# Design review: a minibinder against a SnoaL-like protein

The binder covers a patch of a SnoaL-like domain-containing protein from the Terrabacteria group, made up of a largely polar helix, nearby loops and part of a helix near the C-terminus. The 94-residue minibinder meets this surface with its strands, a loop and its third helix.

Target sequence: MSNNQLYKNILEETYLATAQGRIEDFKSHLAADVSWTEVAGFPYAGTYIGPDAVIENVHARLGSEWTNYSATPVDYAFSGNRVMVYGYYKGTYNLTQKSFQADFGHIYDFNAENRITHFIQIVDSALVEKAMR

Starting binder sequence: MEKLKAAMAEFAAAAEAGASEEELNKIGKEIEEEVKKEFPNIVIKIKARYEERRGENHVKVKLYVNGKLKKVFLVPPELVKNLMEYILKFLEKQ

All structures here, and every gain, loss or lack of change, are computed estimates rather than measurements.

At the start, the binder's third strand runs along the polar helix, with backbone hydrogen bonds from Val72 to target Ser64 and from Leu74 to target Glu65. Binder Lys60 and Lys62 form salt bridges with target Glu56, while Asn82, Leu83 and Tyr86 gather around target Leu95. Binder Arg53 and Arg54 reach the target loop at Pro43 and Gly41. Each variant is made from the running best, initially this design, and compared with it.

## The third strand and third helix

Leu74Pro is expected to be a much weaker binder. The original leucine lies against target Arg61 while its backbone bonds to Glu65, and with proline the binder has no reliable placement. Proline lacks an amide hydrogen and fits strands poorly, so it probably disrupts this backbone pairing.

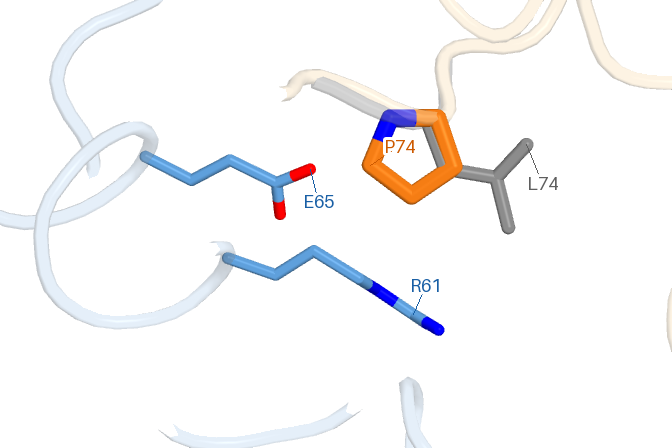
Leu74Pro is laid onto the earlier pose, with the old side chain gray, the new one orange and target Arg61 and Glu65 blue. These views use one predicted model apiece and draw its polar contacts as dashes; the text counts only contacts that most of the models share.

Phe73Tyr comes out far behind in the prediction. This third-strand phenylalanine rests on target Ser64, and adding a hydroxyl leaves the docking uncertain. The ring may occupy a spot where a polar group cannot make up for the water it sheds.

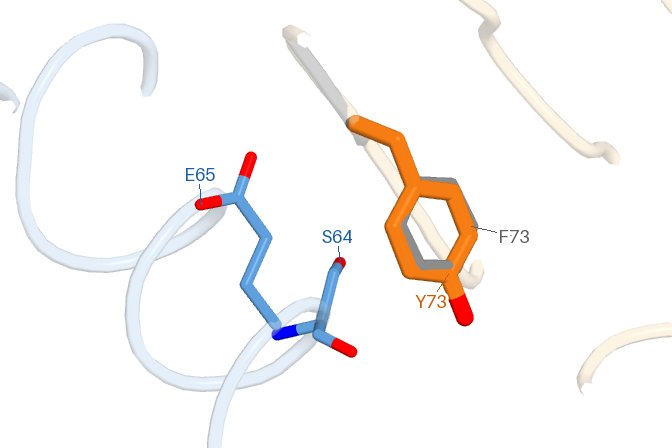
Phe73Tyr is overlaid on the earlier pose beside target Ser64 and Glu65.

With Leu79Ala, the modelled interaction gets weaker. Leu79, in the binder's third helix, only grazes target Tyr93, Leu95 and Met132, yet the alanine variant cannot be placed with confidence. Such light contacts hardly explain the loss, though the leucine might also support the binder's own fold.

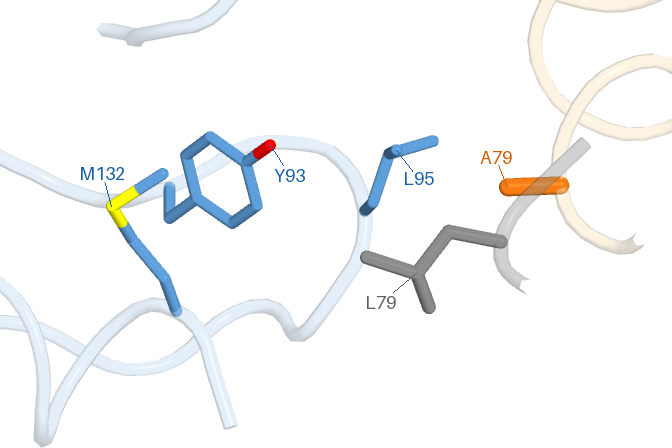
Leu79Ala is shown with target Tyr93, Leu95 and Met132.

The predicted effect of Phe73His is negative. The phenylalanine's contact with target Ser64 gives way to an unsettled complex. Histidine keeps a flat ring but is smaller and more polar, which again suggests a preference for a nonpolar side chain.

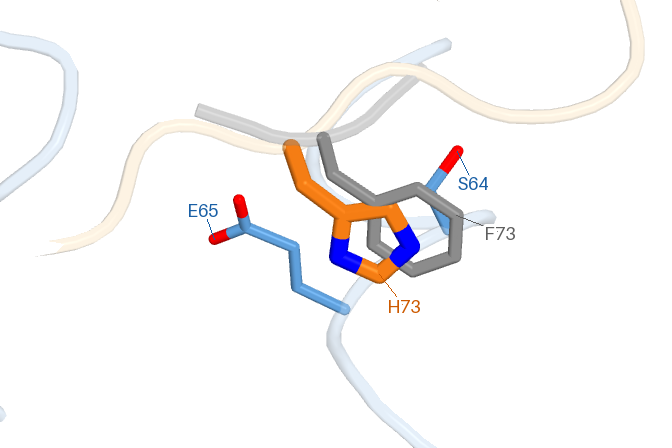
Phe73His appears next to target Ser64 and Glu65.

Val72Ala comes out behind in the prediction. Valine sits against target Ala60 and Arg61 and bonds to Ser64 through its backbone, whereas alanine yields no dependable arrangement. Alanine could make the same backbone bond, so lost packing or its lower preference for strands is the likelier cause.

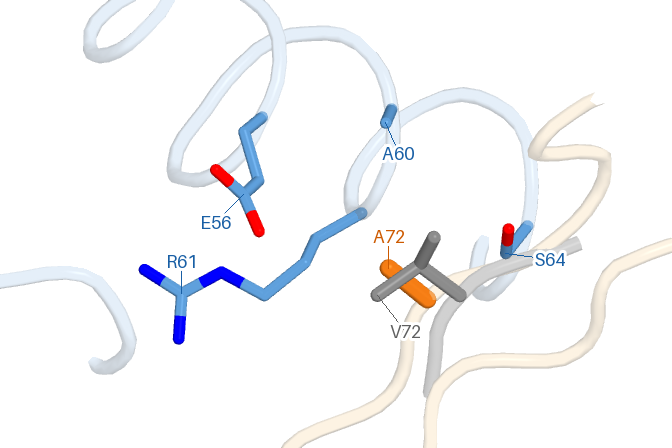
Val72Ala is drawn with target Glu56, Ala60, Arg61 and Ser64.

Tyr86Leu is expected to be a weaker binder. From the third helix, tyrosine hydrogen-bonds to target Asn94 and leans on both Asn94 and Leu95. Leucine offers neither the hydroxyl nor the broad ring, which may be why the binder's position becomes uncertain.

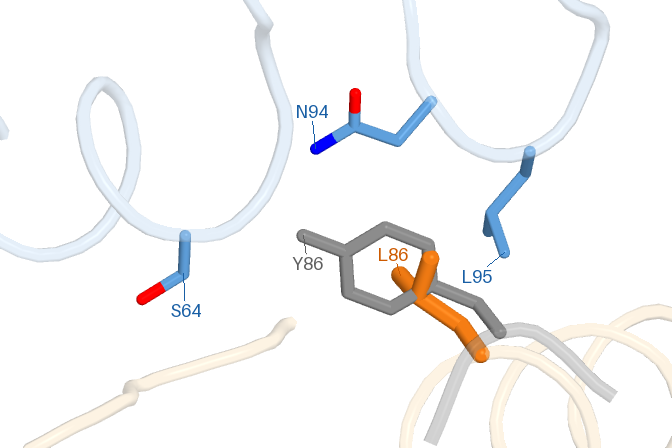
Tyr86Leu is shown among target Ser64, Asn94 and Leu95.

Lys71Arg makes the modelled interaction much weaker. The third-strand lysine touches target Ser64 without forming a salt bridge to the target, and the arginine variant has no convincing docked position. Since the charge is unchanged, the bulky, polar guanidinium group is a plausible cause.

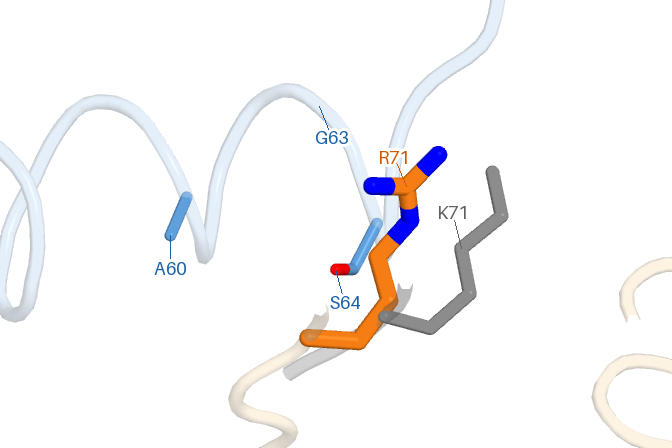
Lys71Arg appears with target Ala60, Gly63 and Ser64.

Phe73Glu has a large negative predicted effect. The ring that covers target Ser64 is gone, and no trustworthy complex emerges. Like tyrosine and histidine, glutamate adds polarity here, and its charge may also be repelled by target Glu65.

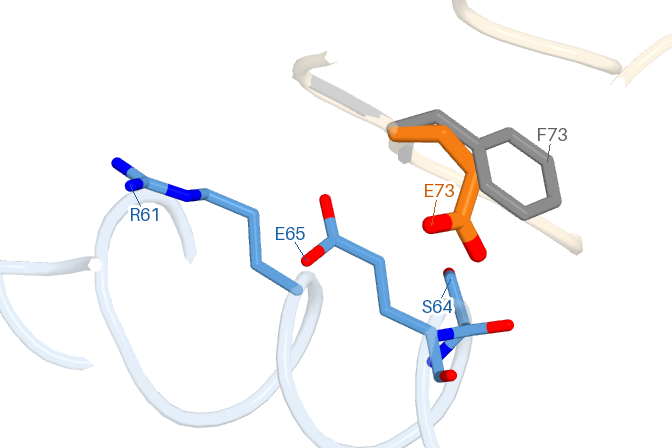
Phe73Glu is superposed on the earlier pose near target Arg61, Ser64 and Glu65.

Lys70Glu comes out about level in the prediction and is not kept. Either side chain only brushes target Ser64. This strand position seems peripheral enough to tolerate a charge reversal.

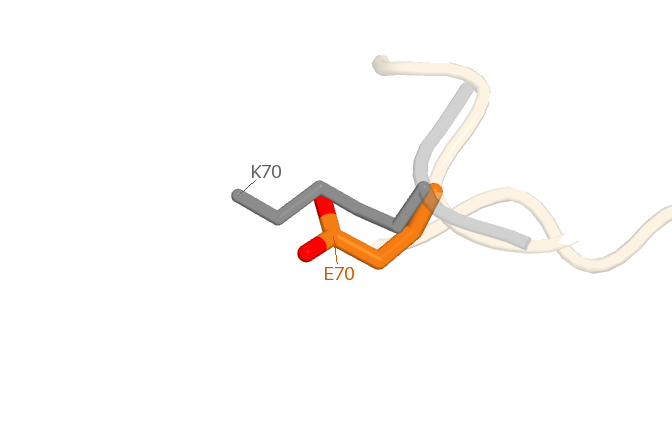
Lys70Glu is shown with no target residue near enough to draw.

Lys71Gln is expected to be a far weaker binder. Where lysine lies against target Ser64, glutamine leaves the binding geometry unresolved. Taken with the arginine result, this suggests that lysine's hydrocarbon stem is the useful part, since both replacements bring polar atoms closer to the backbone.

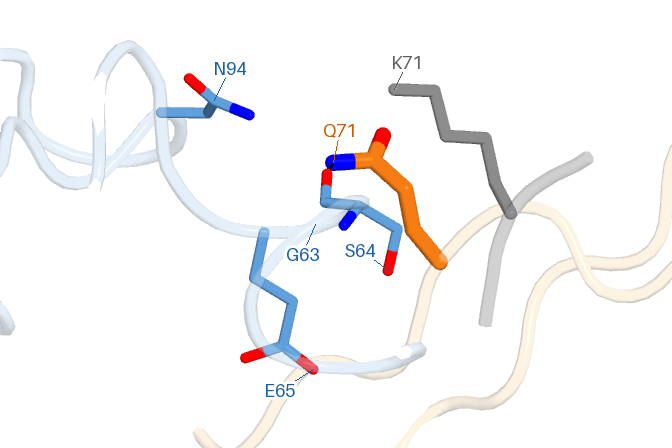
Lys71Gln is drawn with target Gly63, Ser64, Glu65 and Asn94.

For Leu74Tyr, the predicted effect is strongly negative. Leucine's packing against target Arg61 and its backbone bond to Glu65 can no longer be assessed, because the variant is not reliably docked. A large ring may crowd the target helix and hold the strand away from it.

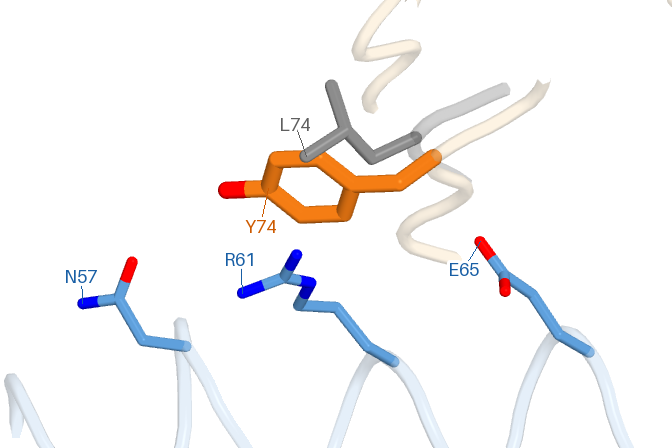
Leu74Tyr appears beside target Asn57, Arg61 and Glu65.

The modelled interaction gets weaker with Val75Phe. Valine, at the end of the third strand, contacts target Leu95, while phenylalanine leaves the placement in doubt. Both are hydrophobic, so the difficulty is probably size or shape.

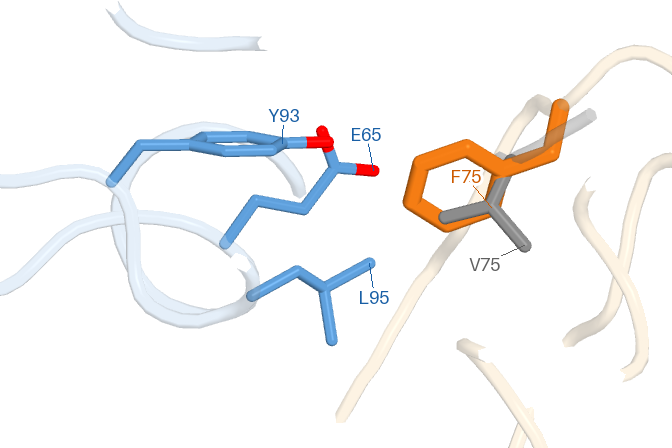
Val75Phe is shown with target Glu65, Tyr93 and Leu95.

Leu83Ala leaves the modelled interaction about the same, and leucine stays. Shortening this third-helix side chain reduces its packing against target Leu95 to a glancing touch. That contact appears dispensable, perhaps because other binder residues also cover Leu95.

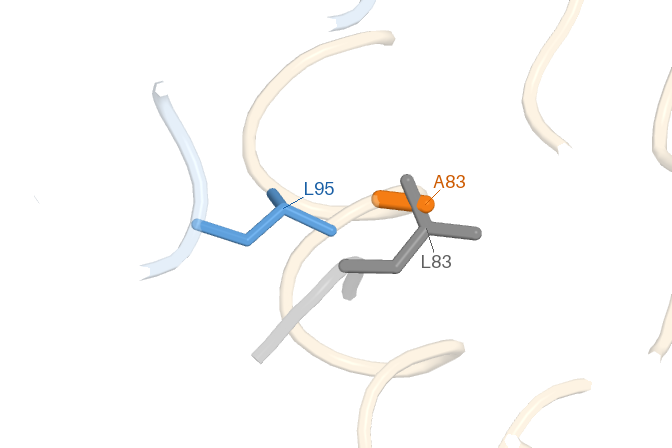
Leu83Ala is drawn next to target Leu95.

## The loop facing target Gly41

The predicted effect of Arg54Gln is roughly neutral, so the starting design remains the running best. Glutamine preserves this loop residue's packing against target Gly41 and the hydrogen bond to its backbone, but gives up the salt bridge to Glu129. Elsewhere, binder Val72 loses contact with target Ala60, and binder Arg53 is no longer close to the like-charged target Arg61. Either the salt bridge matters little or these changes offset one another.

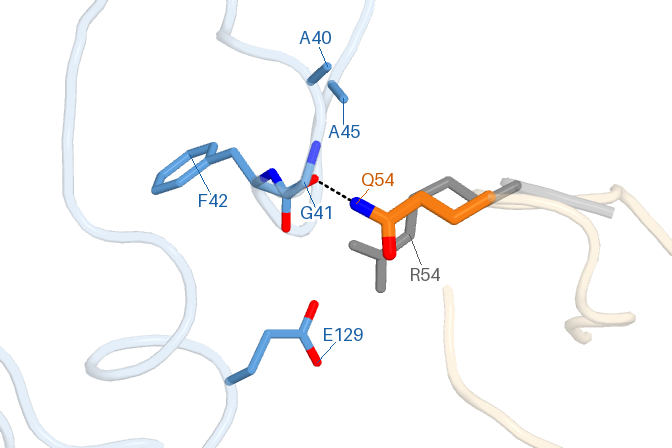
Arg54Gln appears with target Ala40, Gly41, Phe42, Ala45 and Glu129.

## The third strand and the loop beyond it

Lys71Leu comes out ahead in the prediction and becomes the running best. Leucine rests on target Ser64 as lysine did, while binder Phe73 gains contacts with target Glu65 and Leu95, and binder Val75 loses its contact with Leu95. A nonpolar side chain seems to let the strand settle differently, consistent with the poor showing of arginine and glutamine here.

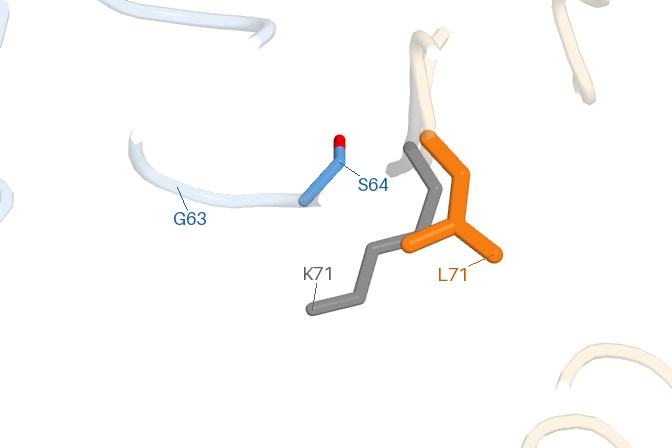
Lys71Leu is shown beside target Gly63 and Ser64.

Adding Leu74Ile to that design leaves predicted binding essentially unchanged, and the mutation is not carried forward. Isoleucine retains the packing against target Arg61 and the backbone bond to Glu65, and adds a backbone bond to Arg61. The added bond brings no clear benefit in this variant.

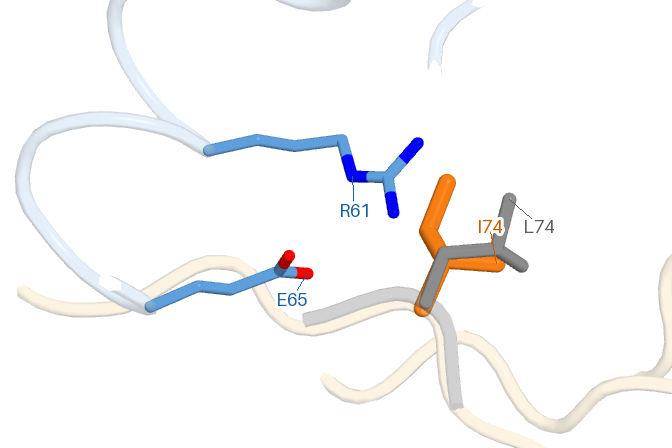
Leu74Ile is drawn with target Arg61 and Glu65.

Pro76Trp is expected to be a stronger binder, and the mutation joins Lys71Leu in the running best. The proline, in the loop after the third strand, has no persistent contact with the target, whereas tryptophan lies against target Glu129, Met132 and Arg133. Its broad ring probably suits the methionine and the hydrocarbon stems of the charged residues. The binder's own Glu56 gains a salt bridge to target Arg133, although it also nears the like-charged Glu129. Meanwhile, binder Lys60 loses its bridge to the target's Glu56, and binder Val72 parts from target Ala60.

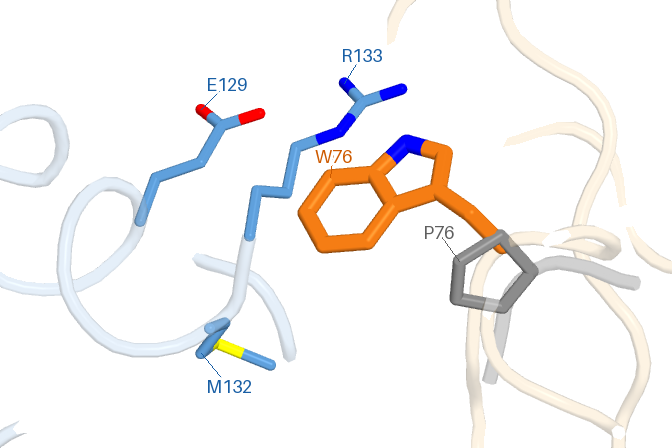
Pro76Trp appears with target Glu129, Met132 and Arg133.

When Leu74Ile is made in the design carrying Lys71Leu/Pro76Trp, the modelled interaction gets stronger, and the mutation is kept. Isoleucine again adds a backbone bond to target Arg61 while preserving leucine's contacts. This time the bridge from binder Lys60 to target Glu56 and the contact of binder Val72 with target Ala60 return, though binder Arg53 loses a hydrogen bond to the backbone of target Ala45. Isoleucine favors strands and may reseat one shifted by the tryptophan, which would explain why its value depends on the surrounding sequence.

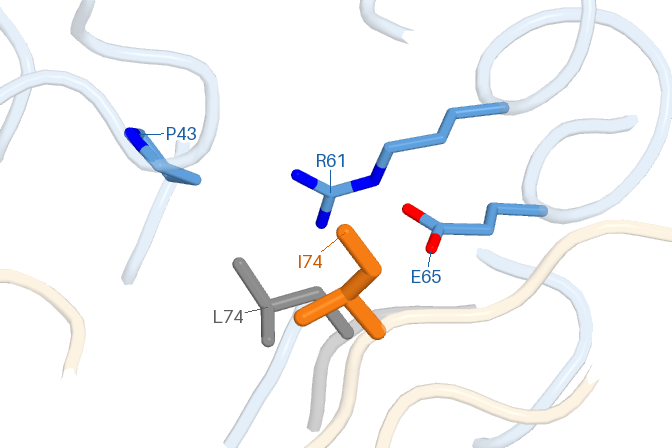
Leu74Ile is shown with target Pro43, Arg61 and Glu65.

## The whole interface

The best design overall is Lys71Leu/Leu74Ile/Pro76Trp. It comes out far ahead of the start in the prediction, and its interface is modelled with confidence.

Final binder sequence: MEKLKAAMAEFAAAAEAGASEEELNKIGKEIEEEVKKEFPNIVIKIKARYEERRGENHVKVKLYVNGKLKLVFIVWPELVKNLMEYILKFLEKQ

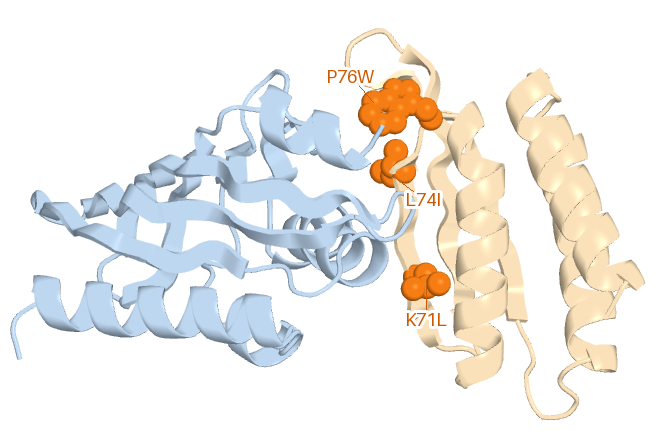
The final complex has the target in pale blue and the binder in pale orange, with the side chains of Lys71Leu/Leu74Ile/Pro76Trp as orange spheres.

The predictions favor a binder strand that bonds through its backbone to target Arg61, Ser64 and Glu65 while carrying nonpolar side chains: leucine at 71, valine at 72, phenylalanine at 73 and isoleucine at 74. They also favor tryptophan at 76 against target Met132 and its neighbors, tyrosine at 86 against target Asn94 and Leu95, and retaining binder Leu79. Salt bridges flank this core, from binder Lys60 and Lys62 to target Glu56 and from binder Glu56 and Glu78 to target Arg133, though no variant tests them directly.

Binder positions 54, 70 and 83 each tolerate the one replacement tried. The predictions disfavor arginine or glutamine at 71, more polar residues at 73, proline at 74, large rings at 74 or 75, and smaller side chains at 72, 79 or 86.